Client: The target is the putative pterin-4-alpha-carbinolamine dehydratase of Corynebacterium tapiri: MPPRLRGMTAEDLGAFEEVDGLLVADFETTDFNQGVKFVVAIGEAADKADHHPDVLLAYNSVTVTLKSHDVDAITSRDHRMARTITELHSAL

The starting binder is a nanobody, numbered sequentially along its chain: QVQLVETGGGLVQPGGSLRLSCTASGFTFSDSIMTWYRQAPGKQRELVAVILSINNMTNYTDSVRGRFTISRDNTKNMVYLQMNSLKPEDTAVYYCNVLGNESWGQGTQVTVSS

This is the structural model for those sequences.
Amino acid sequence: MPPRLRGMTAEDLGAFEEVDGLLVADFETTDFNQGVKFVVAIGEAADKADHHPDVLLAYNSVTVTLKSHDVDAITSRDHRMARTITELHSAL
Amino acid sequence: QVQLVETGGGLVQPGGSLRLSCTASGFTFSDSIMTWYRQAPGKQRELVAVILSINNMTNYTDSVRGRFTISRDNTKNMVYLQMNSLKPEDTAVYYCNVLGNESWGQGTQVTVSS
Repeated sequence: MPPRLRGMTAEDLGAFEEVDGLLVADFETTDFNQGVKFVVAIGEAADKADHHPDVLLAYNSVTVTLKSHDVDAITSRDHRMARTITELHSAL
Repeated sequence: QVQLVETGGGLVQPGGSLRLSCTASGFTFSDSIMTWYRQAPGKQRELVAVILSINNMTNYTDSVRGRFTISRDNTKNMVYLQMNSLKPEDTAVYYCNVLGNESWGQGTQVTVSS
């Protein structure tokens, strides 16, 4: 069992959870247009990082899934993108 | 190599206004998502406003929406925060940043007090 280390082994995933080798978050939004604005911000951040999530836009939620396509594993790029997306949601 | 210099803070009375400026260098400014954060004493730094490079689309936290306006000037590599209807709760050190960057400037102090 690995030792618990404060901030060393588990990066802050924000709103994301690890599920079956993916990082997944379901973000609440107030209306569809707020979700559209969130998706636009996600898109710009993803292109700049060259690391792209799958995004599902629904009536009052945006579901985001992160994985690394070149390896079948979660990487530090996934963690950084998860923090970025969580932060973007906080300013909707 | 990212450098951020915040200016424009000061002491104002409730209901007053301030305009913060941020000079940025060390990255391609026109392609960046620019942000303002604030940190009140004893609290964690929080995102306040964001402006995208695409369409200059902006968004804000609920506590400042309608009172604060983020804007940018890509010709001068500057981002601004116009703060109107200031409240004591807005007292904090304000920081600009480019989204995803983990280093910070010195910030600029805003104090709203009678």

Consultant: Every structure and every change in binding here comes from a computational model, not from measurement.

Client: Imagine the binder with I33R in CDR1 and V50P in CDR2. The start has no reliable pose, so neither old residue has known contacts. How would affinity compare?

Consultant: It is predicted to be lower, so the start remains the parent. The variant has no reliable pose either. Proline may disturb the strand it sits in, but the two substitutions cannot be separated.

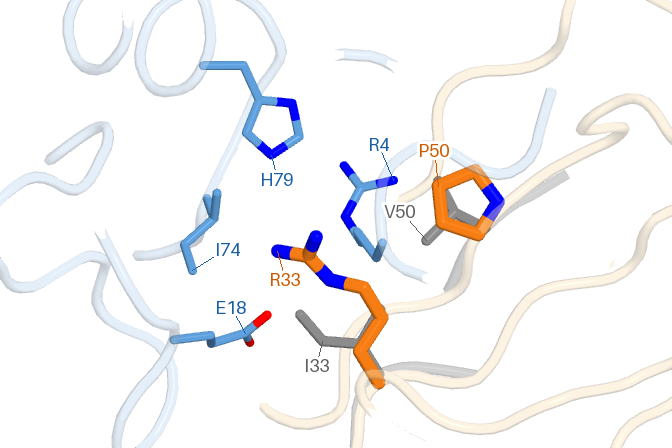
I33R and V50P, with the old binder laid onto the new pose, showing old side chains in gray, new ones in orange and target residues R4, E18, I74 and H79 in blue. Dashes in these pictures mark polar contacts in a single prediction; only those that persist from model to model count as bonds in the text.

Client: Would M57G, at another CDR2 position with no known contacts, outcompete the parent?

Consultant: Yes, the model suggests it would, and this design becomes the parent. The binder now takes a defined pose, although G57 makes no consistent contact with the target. Glycine may relieve crowding or let the loop bend into place.

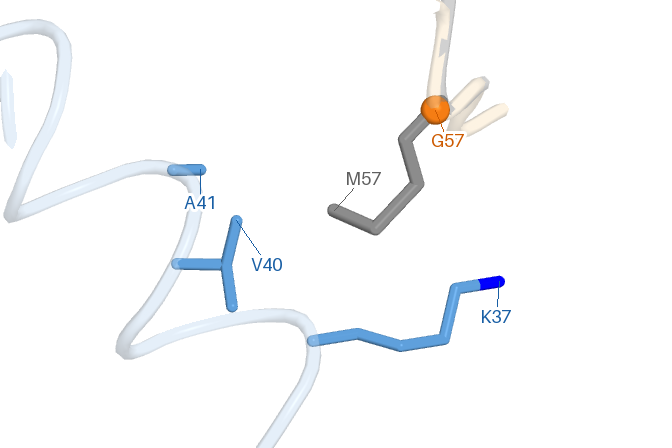
M57G with target residues K37, V40 and A41.

Client: S32, in CDR1, only grazes the target's E44 and K48. Would S32T compromise the hold?

Consultant: Unlikely; the predicted hold is about the same, and the parent stays. T32 just brushes E44. Another small hydroxyl side chain seems to change little at this edge of the interface.

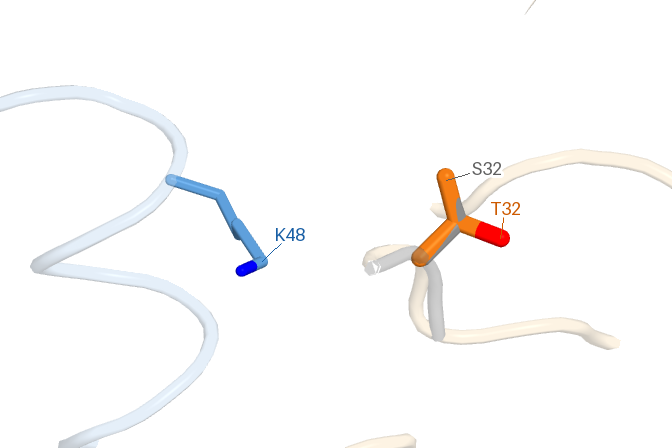
S32T with target residue K48.

Client: In CDR2, I54 packs against the target's E44 and hydrogen-bonds to it through the backbone. Is I54R favourable or unfavourable?

Consultant: Strongly unfavourable in the prediction, so it is dropped. The pose becomes uncertain. Arginine might seem a natural partner for glutamate, but the compact hydrophobic isoleucine probably seats this loop in a way that a long charged chain cannot.

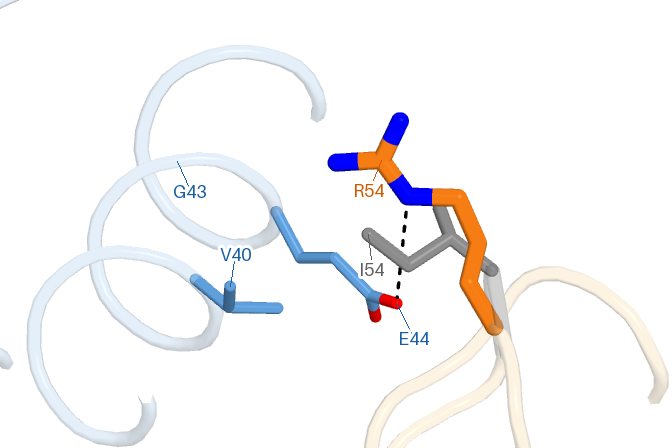
I54R with target residues V40, G43 and E44.

Client: Rank S32P plus L99I against the parent. S32 skims the target's E44 and K48, while L99, in CDR3, rests on its T84 and L88.

Consultant: The parent is predicted to bind more strongly. P32 keeps the light contacts, but I99 reaches only T84, and the binder's N59 loses a hydrogen bond to the target's K37. Isoleucine branches nearer the backbone, which may cost it L88, though the proline could also be responsible.

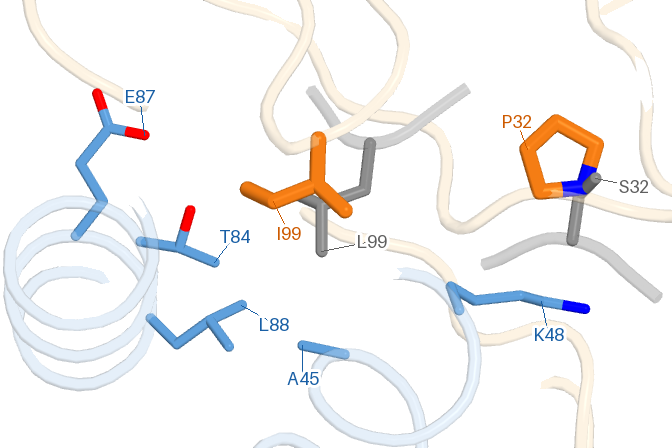
L99I and S32P with target residues A45, K48, T84, E87 and L88.

Client: Suppose the only difference is S32R, replacing that serine at the fringe of the target's E44 and K48. What happens to affinity?

Consultant: The computed affinity is much lower, and we keep serine. No dependable pose remains. Arginine's bulk, or its positive charge near K48, may outweigh any attraction to E44.

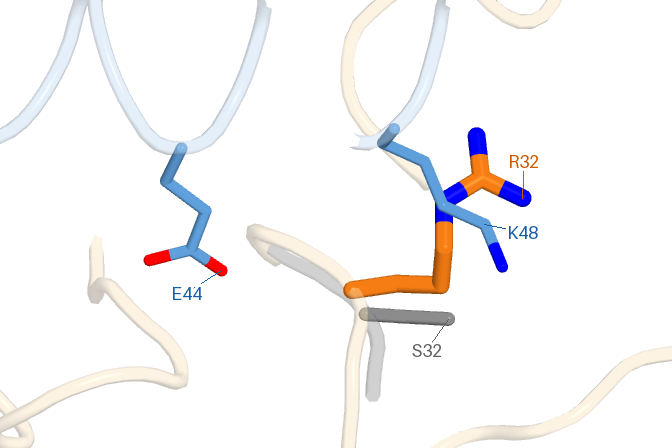
S32R with target residues E44 and K48.

Client: Would S32N, at the same lightly touching position, beat the parent?

Consultant: Yes, it is predicted to, and N32 is carried forward. It grazes the target's E44 and K48 just as serine does, so the contacts do not explain the gain.

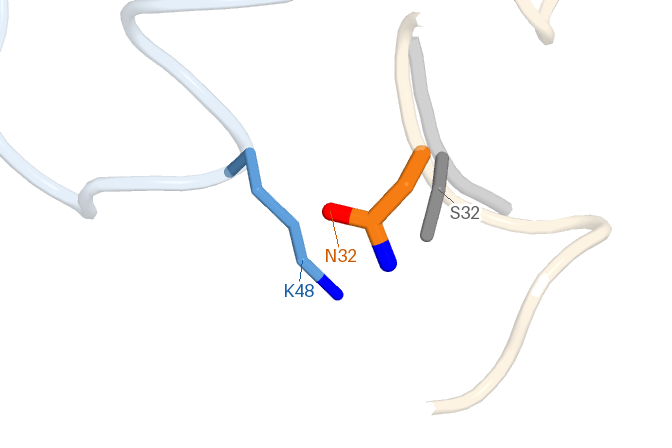
S32N with target residue K48.

Client: Would N32I with L52M weaken the hold? N32 brushes the target's E44 and K48, and L52, in CDR2, packs against its V40 and A41.

Consultant: Yes, severely, according to the model, so neither is kept. The binder no longer has a clear pose. Isoleucine puts a hydrophobic group beside charged residues, and flexible methionine may fit the helix surface less snugly than leucine. Either could be the cause.

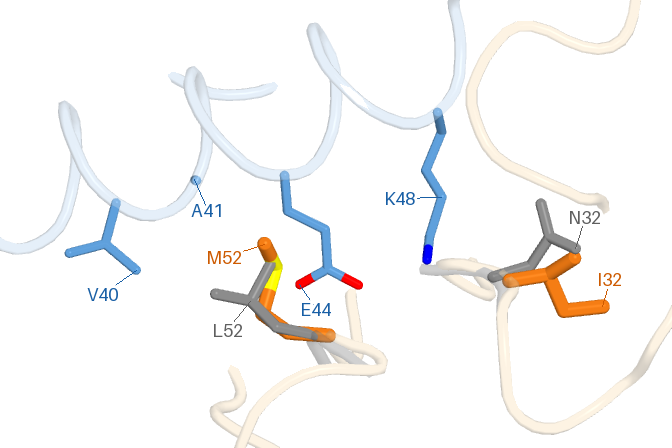
L52M and N32I with target residues V40, A41, E44 and K48.

Client: How does L52N alone rate, again replacing the leucine on the target's V40 and A41?

Consultant: It is predicted to be very unfavourable and is discarded. The pose again becomes unreliable. Asparagine is close to leucine in size, but valine and alanine side chains offer its amide no hydrogen-bonding partner, so this patch probably needs hydrophobic cover.

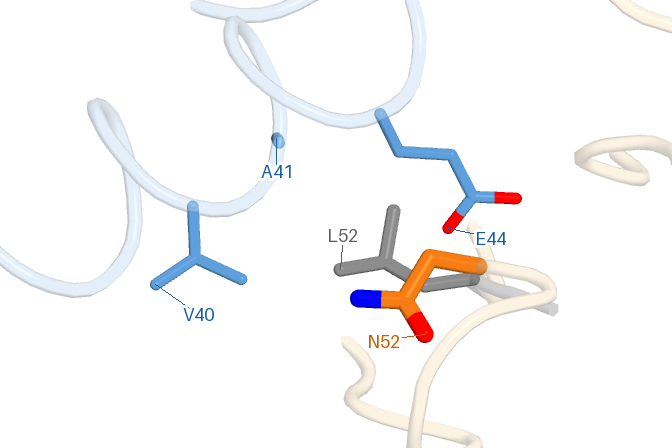
L52N laid onto the parent's pose, with target residues V40, A41 and E44.

Client: S53, in CDR2, hydrogen-bonds to the target's E44 through both backbone and side chain. Which binds more strongly, S53T or the parent?

Consultant: The parent, in the model. T53 keeps that bonding and adds packing against E44, so the contacts alone do not account for the loss. Perhaps the extra methyl group strains a closely fitted loop.

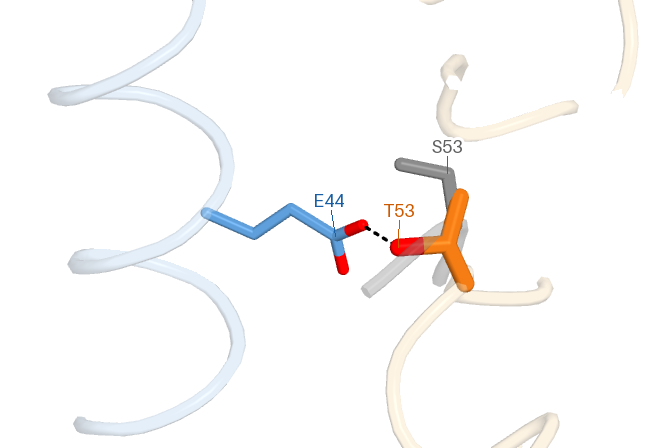
S53T with target residue E44.

Client: Picture S53R together with L99S. S53 bonds to the target's E44, and L99 lies against its T84 and L88. Where does affinity go?

Consultant: Far down, by prediction, and the parent is unchanged. No trustworthy pose emerges. The design removes both a small hydrogen-bonding group and a hydrophobic contact, and I cannot divide the blame between them.

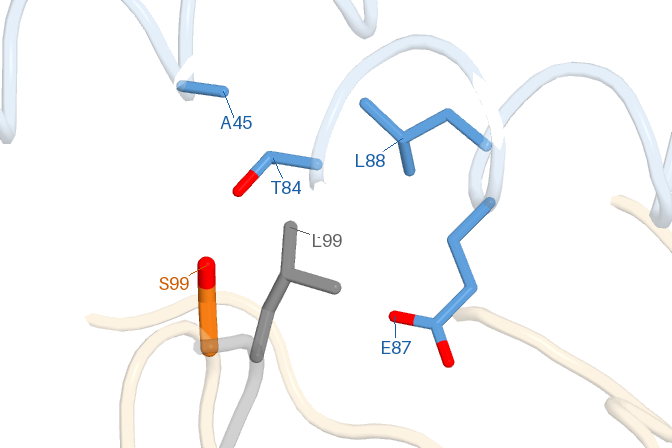
L99S laid onto the parent's pose, with target residues A45, T84, E87 and L88.

Client: N55, in CDR2, hardly touches the target's V40, and G100, in CDR3, has no consistent contact. Would N55D with G100D outcompete the parent?

Consultant: Plausibly yes; the pair is predicted to bind better and becomes the parent. D55 still only grazes V40. D100 packs against the target's T84 and hydrogen-bonds to it, while its backbone bonds to the target's R80. Those new contacts make D100 the likelier contributor, but neither substitution is tested alone.

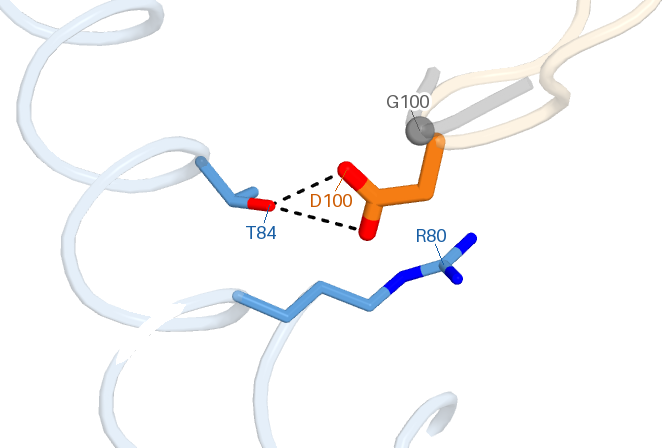
G100D with target residues R80 and T84.

Client: Is D55M likely to loosen the hold, given that D55 makes only glancing contact with the target's V40?

Consultant: Yes, the modelled hold is weaker, so aspartate stays. M55 does pack against V40, which shows that added contact need not help. A short polar residue may better support the turn of this loop.

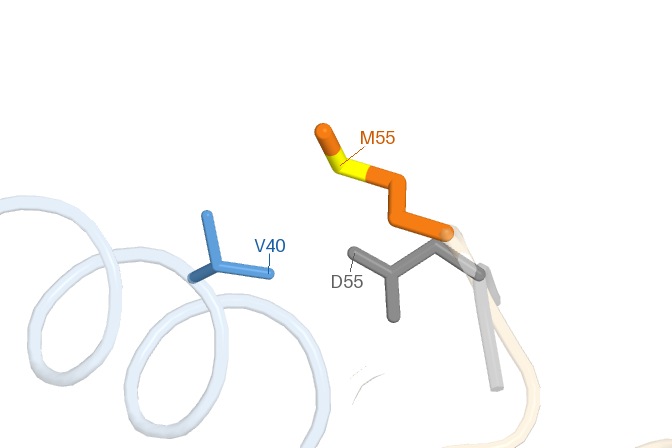
D55M with target residue V40.

Client: V50, in CDR2, packs against the target's L88. Is V50Y favourable or unfavourable?

Consultant: Favourable, the model says, and this is the new parent. Y50 spans the target's A41, L88 and A91 and hydrogen-bonds to the backbone of L88, although the binder's I33 loses its packing on the target's A45. The ring probably fills a hydrophobic space between the helices that valine leaves open, with the hydroxyl securing it.

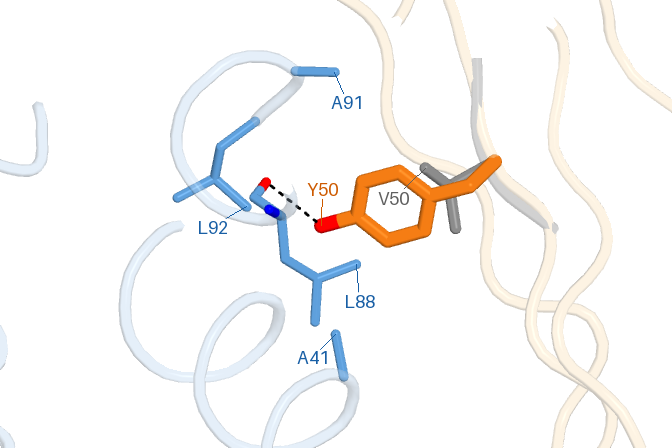
V50Y with target residues A41, L88, A91 and L92.

Client: Rank Y50Q against that parent, where the tyrosine covers the target's A41, L88 and A91 and bonds to the L88 backbone.

Consultant: The parent is predicted to be far stronger. Q50 retains only the packing on A91. Nearby, the binder's N59 gains contact with A91 while its T61 loses it. Glutamine can form hydrogen bonds, but it seems unable to replace the broad nonpolar face of the ring.

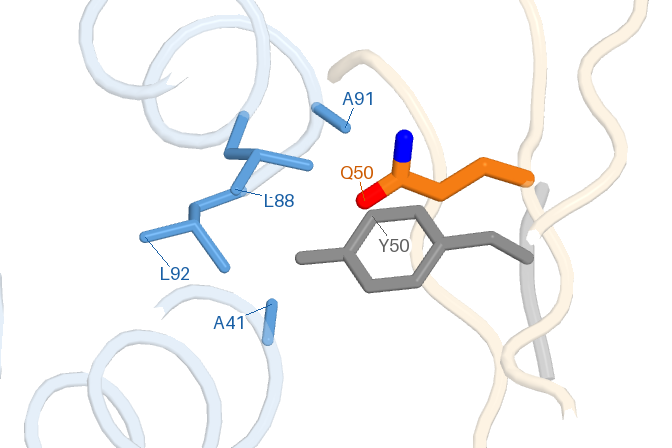
Y50Q with target residues A41, L88, A91 and L92.

Client: Consider S53R with D100G. S53 hydrogen-bonds to the target's E44, and D100 both bonds to and packs on its T84. How would affinity compare?

Consultant: It is expected to be much lower, so both are rejected. R53 keeps just the backbone bond to E44 and forms no salt bridge, while G100 has no steady contact. The binder's L52 picks up packing on E44, but that apparently cannot offset losing side-chain bonds in both loops. Their separate costs are unknown.

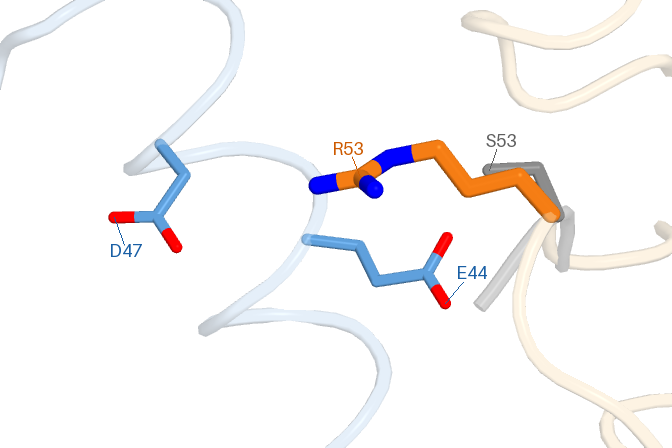
S53R with target residues E44 and D47.

Client: N32 still sits lightly against the target's E44 and K48. Would going back with N32S outcompete the parent?

Consultant: Probably not; they look evenly matched in the prediction, and N32 stays. S32 makes the same faint contacts, and the binder's I33 regains packing on the target's A45. Asparagine's earlier advantage may therefore depend on the rest of the interface.

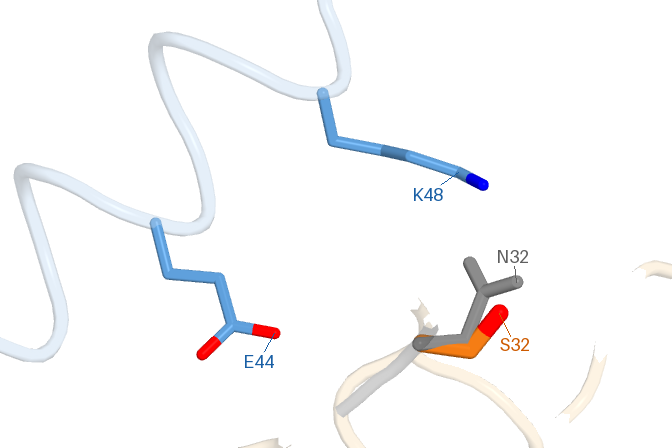
N32S with target residues E44 and K48.

Client: Would N32W with N59I compromise the hold? N32 skims the target's E44 and K48, while N59, in CDR2, hydrogen-bonds to its K37 and packs on its L92.

Consultant: Yes, the predicted hold is far weaker, and the parent stands. W32 packs on K48, and I59 packs on K37 and L92 without the hydrogen bond. The binder's T58, Y60 and R65 also lose their bonds to the target's K37, A91 and L92, respectively, though its T61 gains a backbone bond to A91. Disruption of this polar network is a plausible cause, but the bulky tryptophan may contribute.

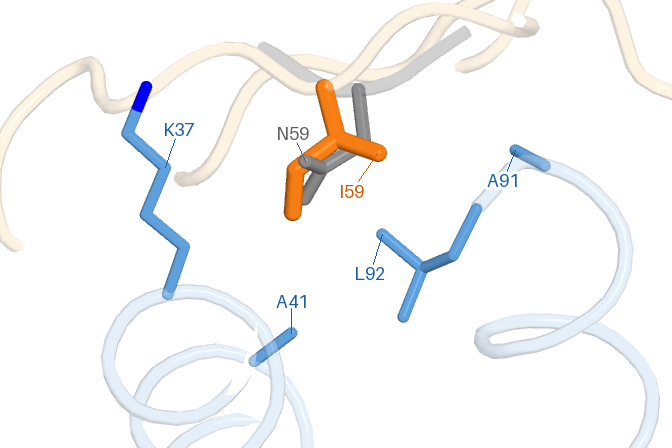
N59I with target residues K37, A41, A91 and L92.

Client: Is S53H favourable or unfavourable, in place of the serine whose backbone and side chain bond to the target's E44?

Consultant: Unfavourable by prediction, so serine stays. H53 keeps the backbone bond and packs on E44, but the side-chain bond is gone. The binder's L52 now packs on E44 too, and its D55 comes close to that like charge. The larger ring probably shifts the loop into a poorer fit.

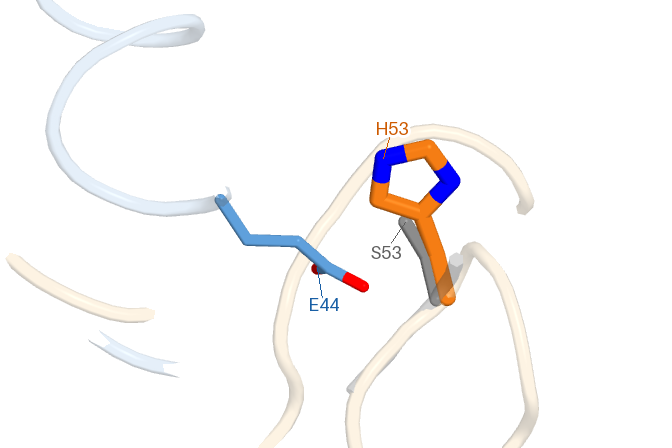
S53H with target residue E44.

Client: Which design is best overall?

Consultant: The one carrying S32N, V50Y, N55D, M57G and G100D. It has a confidently modelled interface and is predicted to bind far better than the start.

Its sequence is: QVQLVETGGGLVQPGGSLRLSCTASGFTFSDNIMTWYRQAPGKQRELVAYILSIDNGTNYTDSVRGRFTISRDNTKNMVYLQMNSLKPEDTAVYYCNVLDNESWGQGTQVTVSS

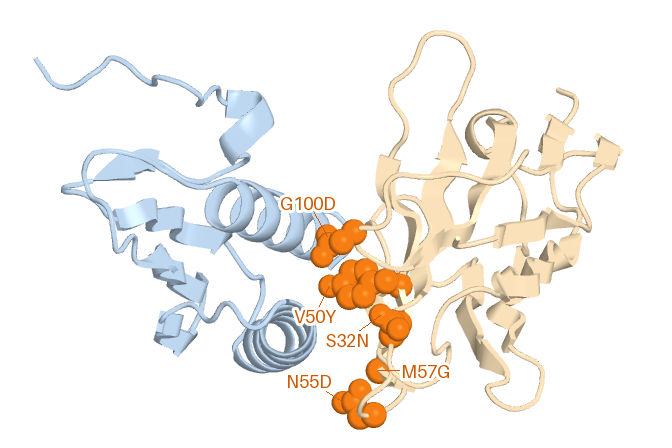
The final complex, with the target in pale blue, the binder in pale orange and side chains that differ from the start as orange spheres.

Client: What does this target want from a binder?

Consultant: The predictions favor hydrophobic cover for its helical face, bordered by well-placed hydrogen bonds. The binder's Y50 lays an aromatic ring over the target's A41, L88 and A91, L52 covers V40 and A41, and L99 rests on T84 and L88. The target's E44 is held by the binder's S53 and the backbone of I54, with packing from I54 and I33. Serine is preferred at 53, even over threonine.

The binder's N59 and the backbone of T58 bond to the target's K37, and D100 bonds to its T84, although the evidence for N59 and D100 comes from paired substitutions. The framework takes part too: binder residues Y37, L47, Y60, T61 and R65 engage the target's E87, A91 and L92, though none is varied here. Around the edges, the model favors glycine at binder position 57, aspartate over methionine at 55, and a small polar residue at 32.

The predictions argue against polar amides at binder positions 50 and 52, larger side chains at 53, and arginine at 32 or 54, however inviting the target's E44 looks. They also argue against adding packing for its own sake, since several designs gain contacts yet are predicted to bind less well.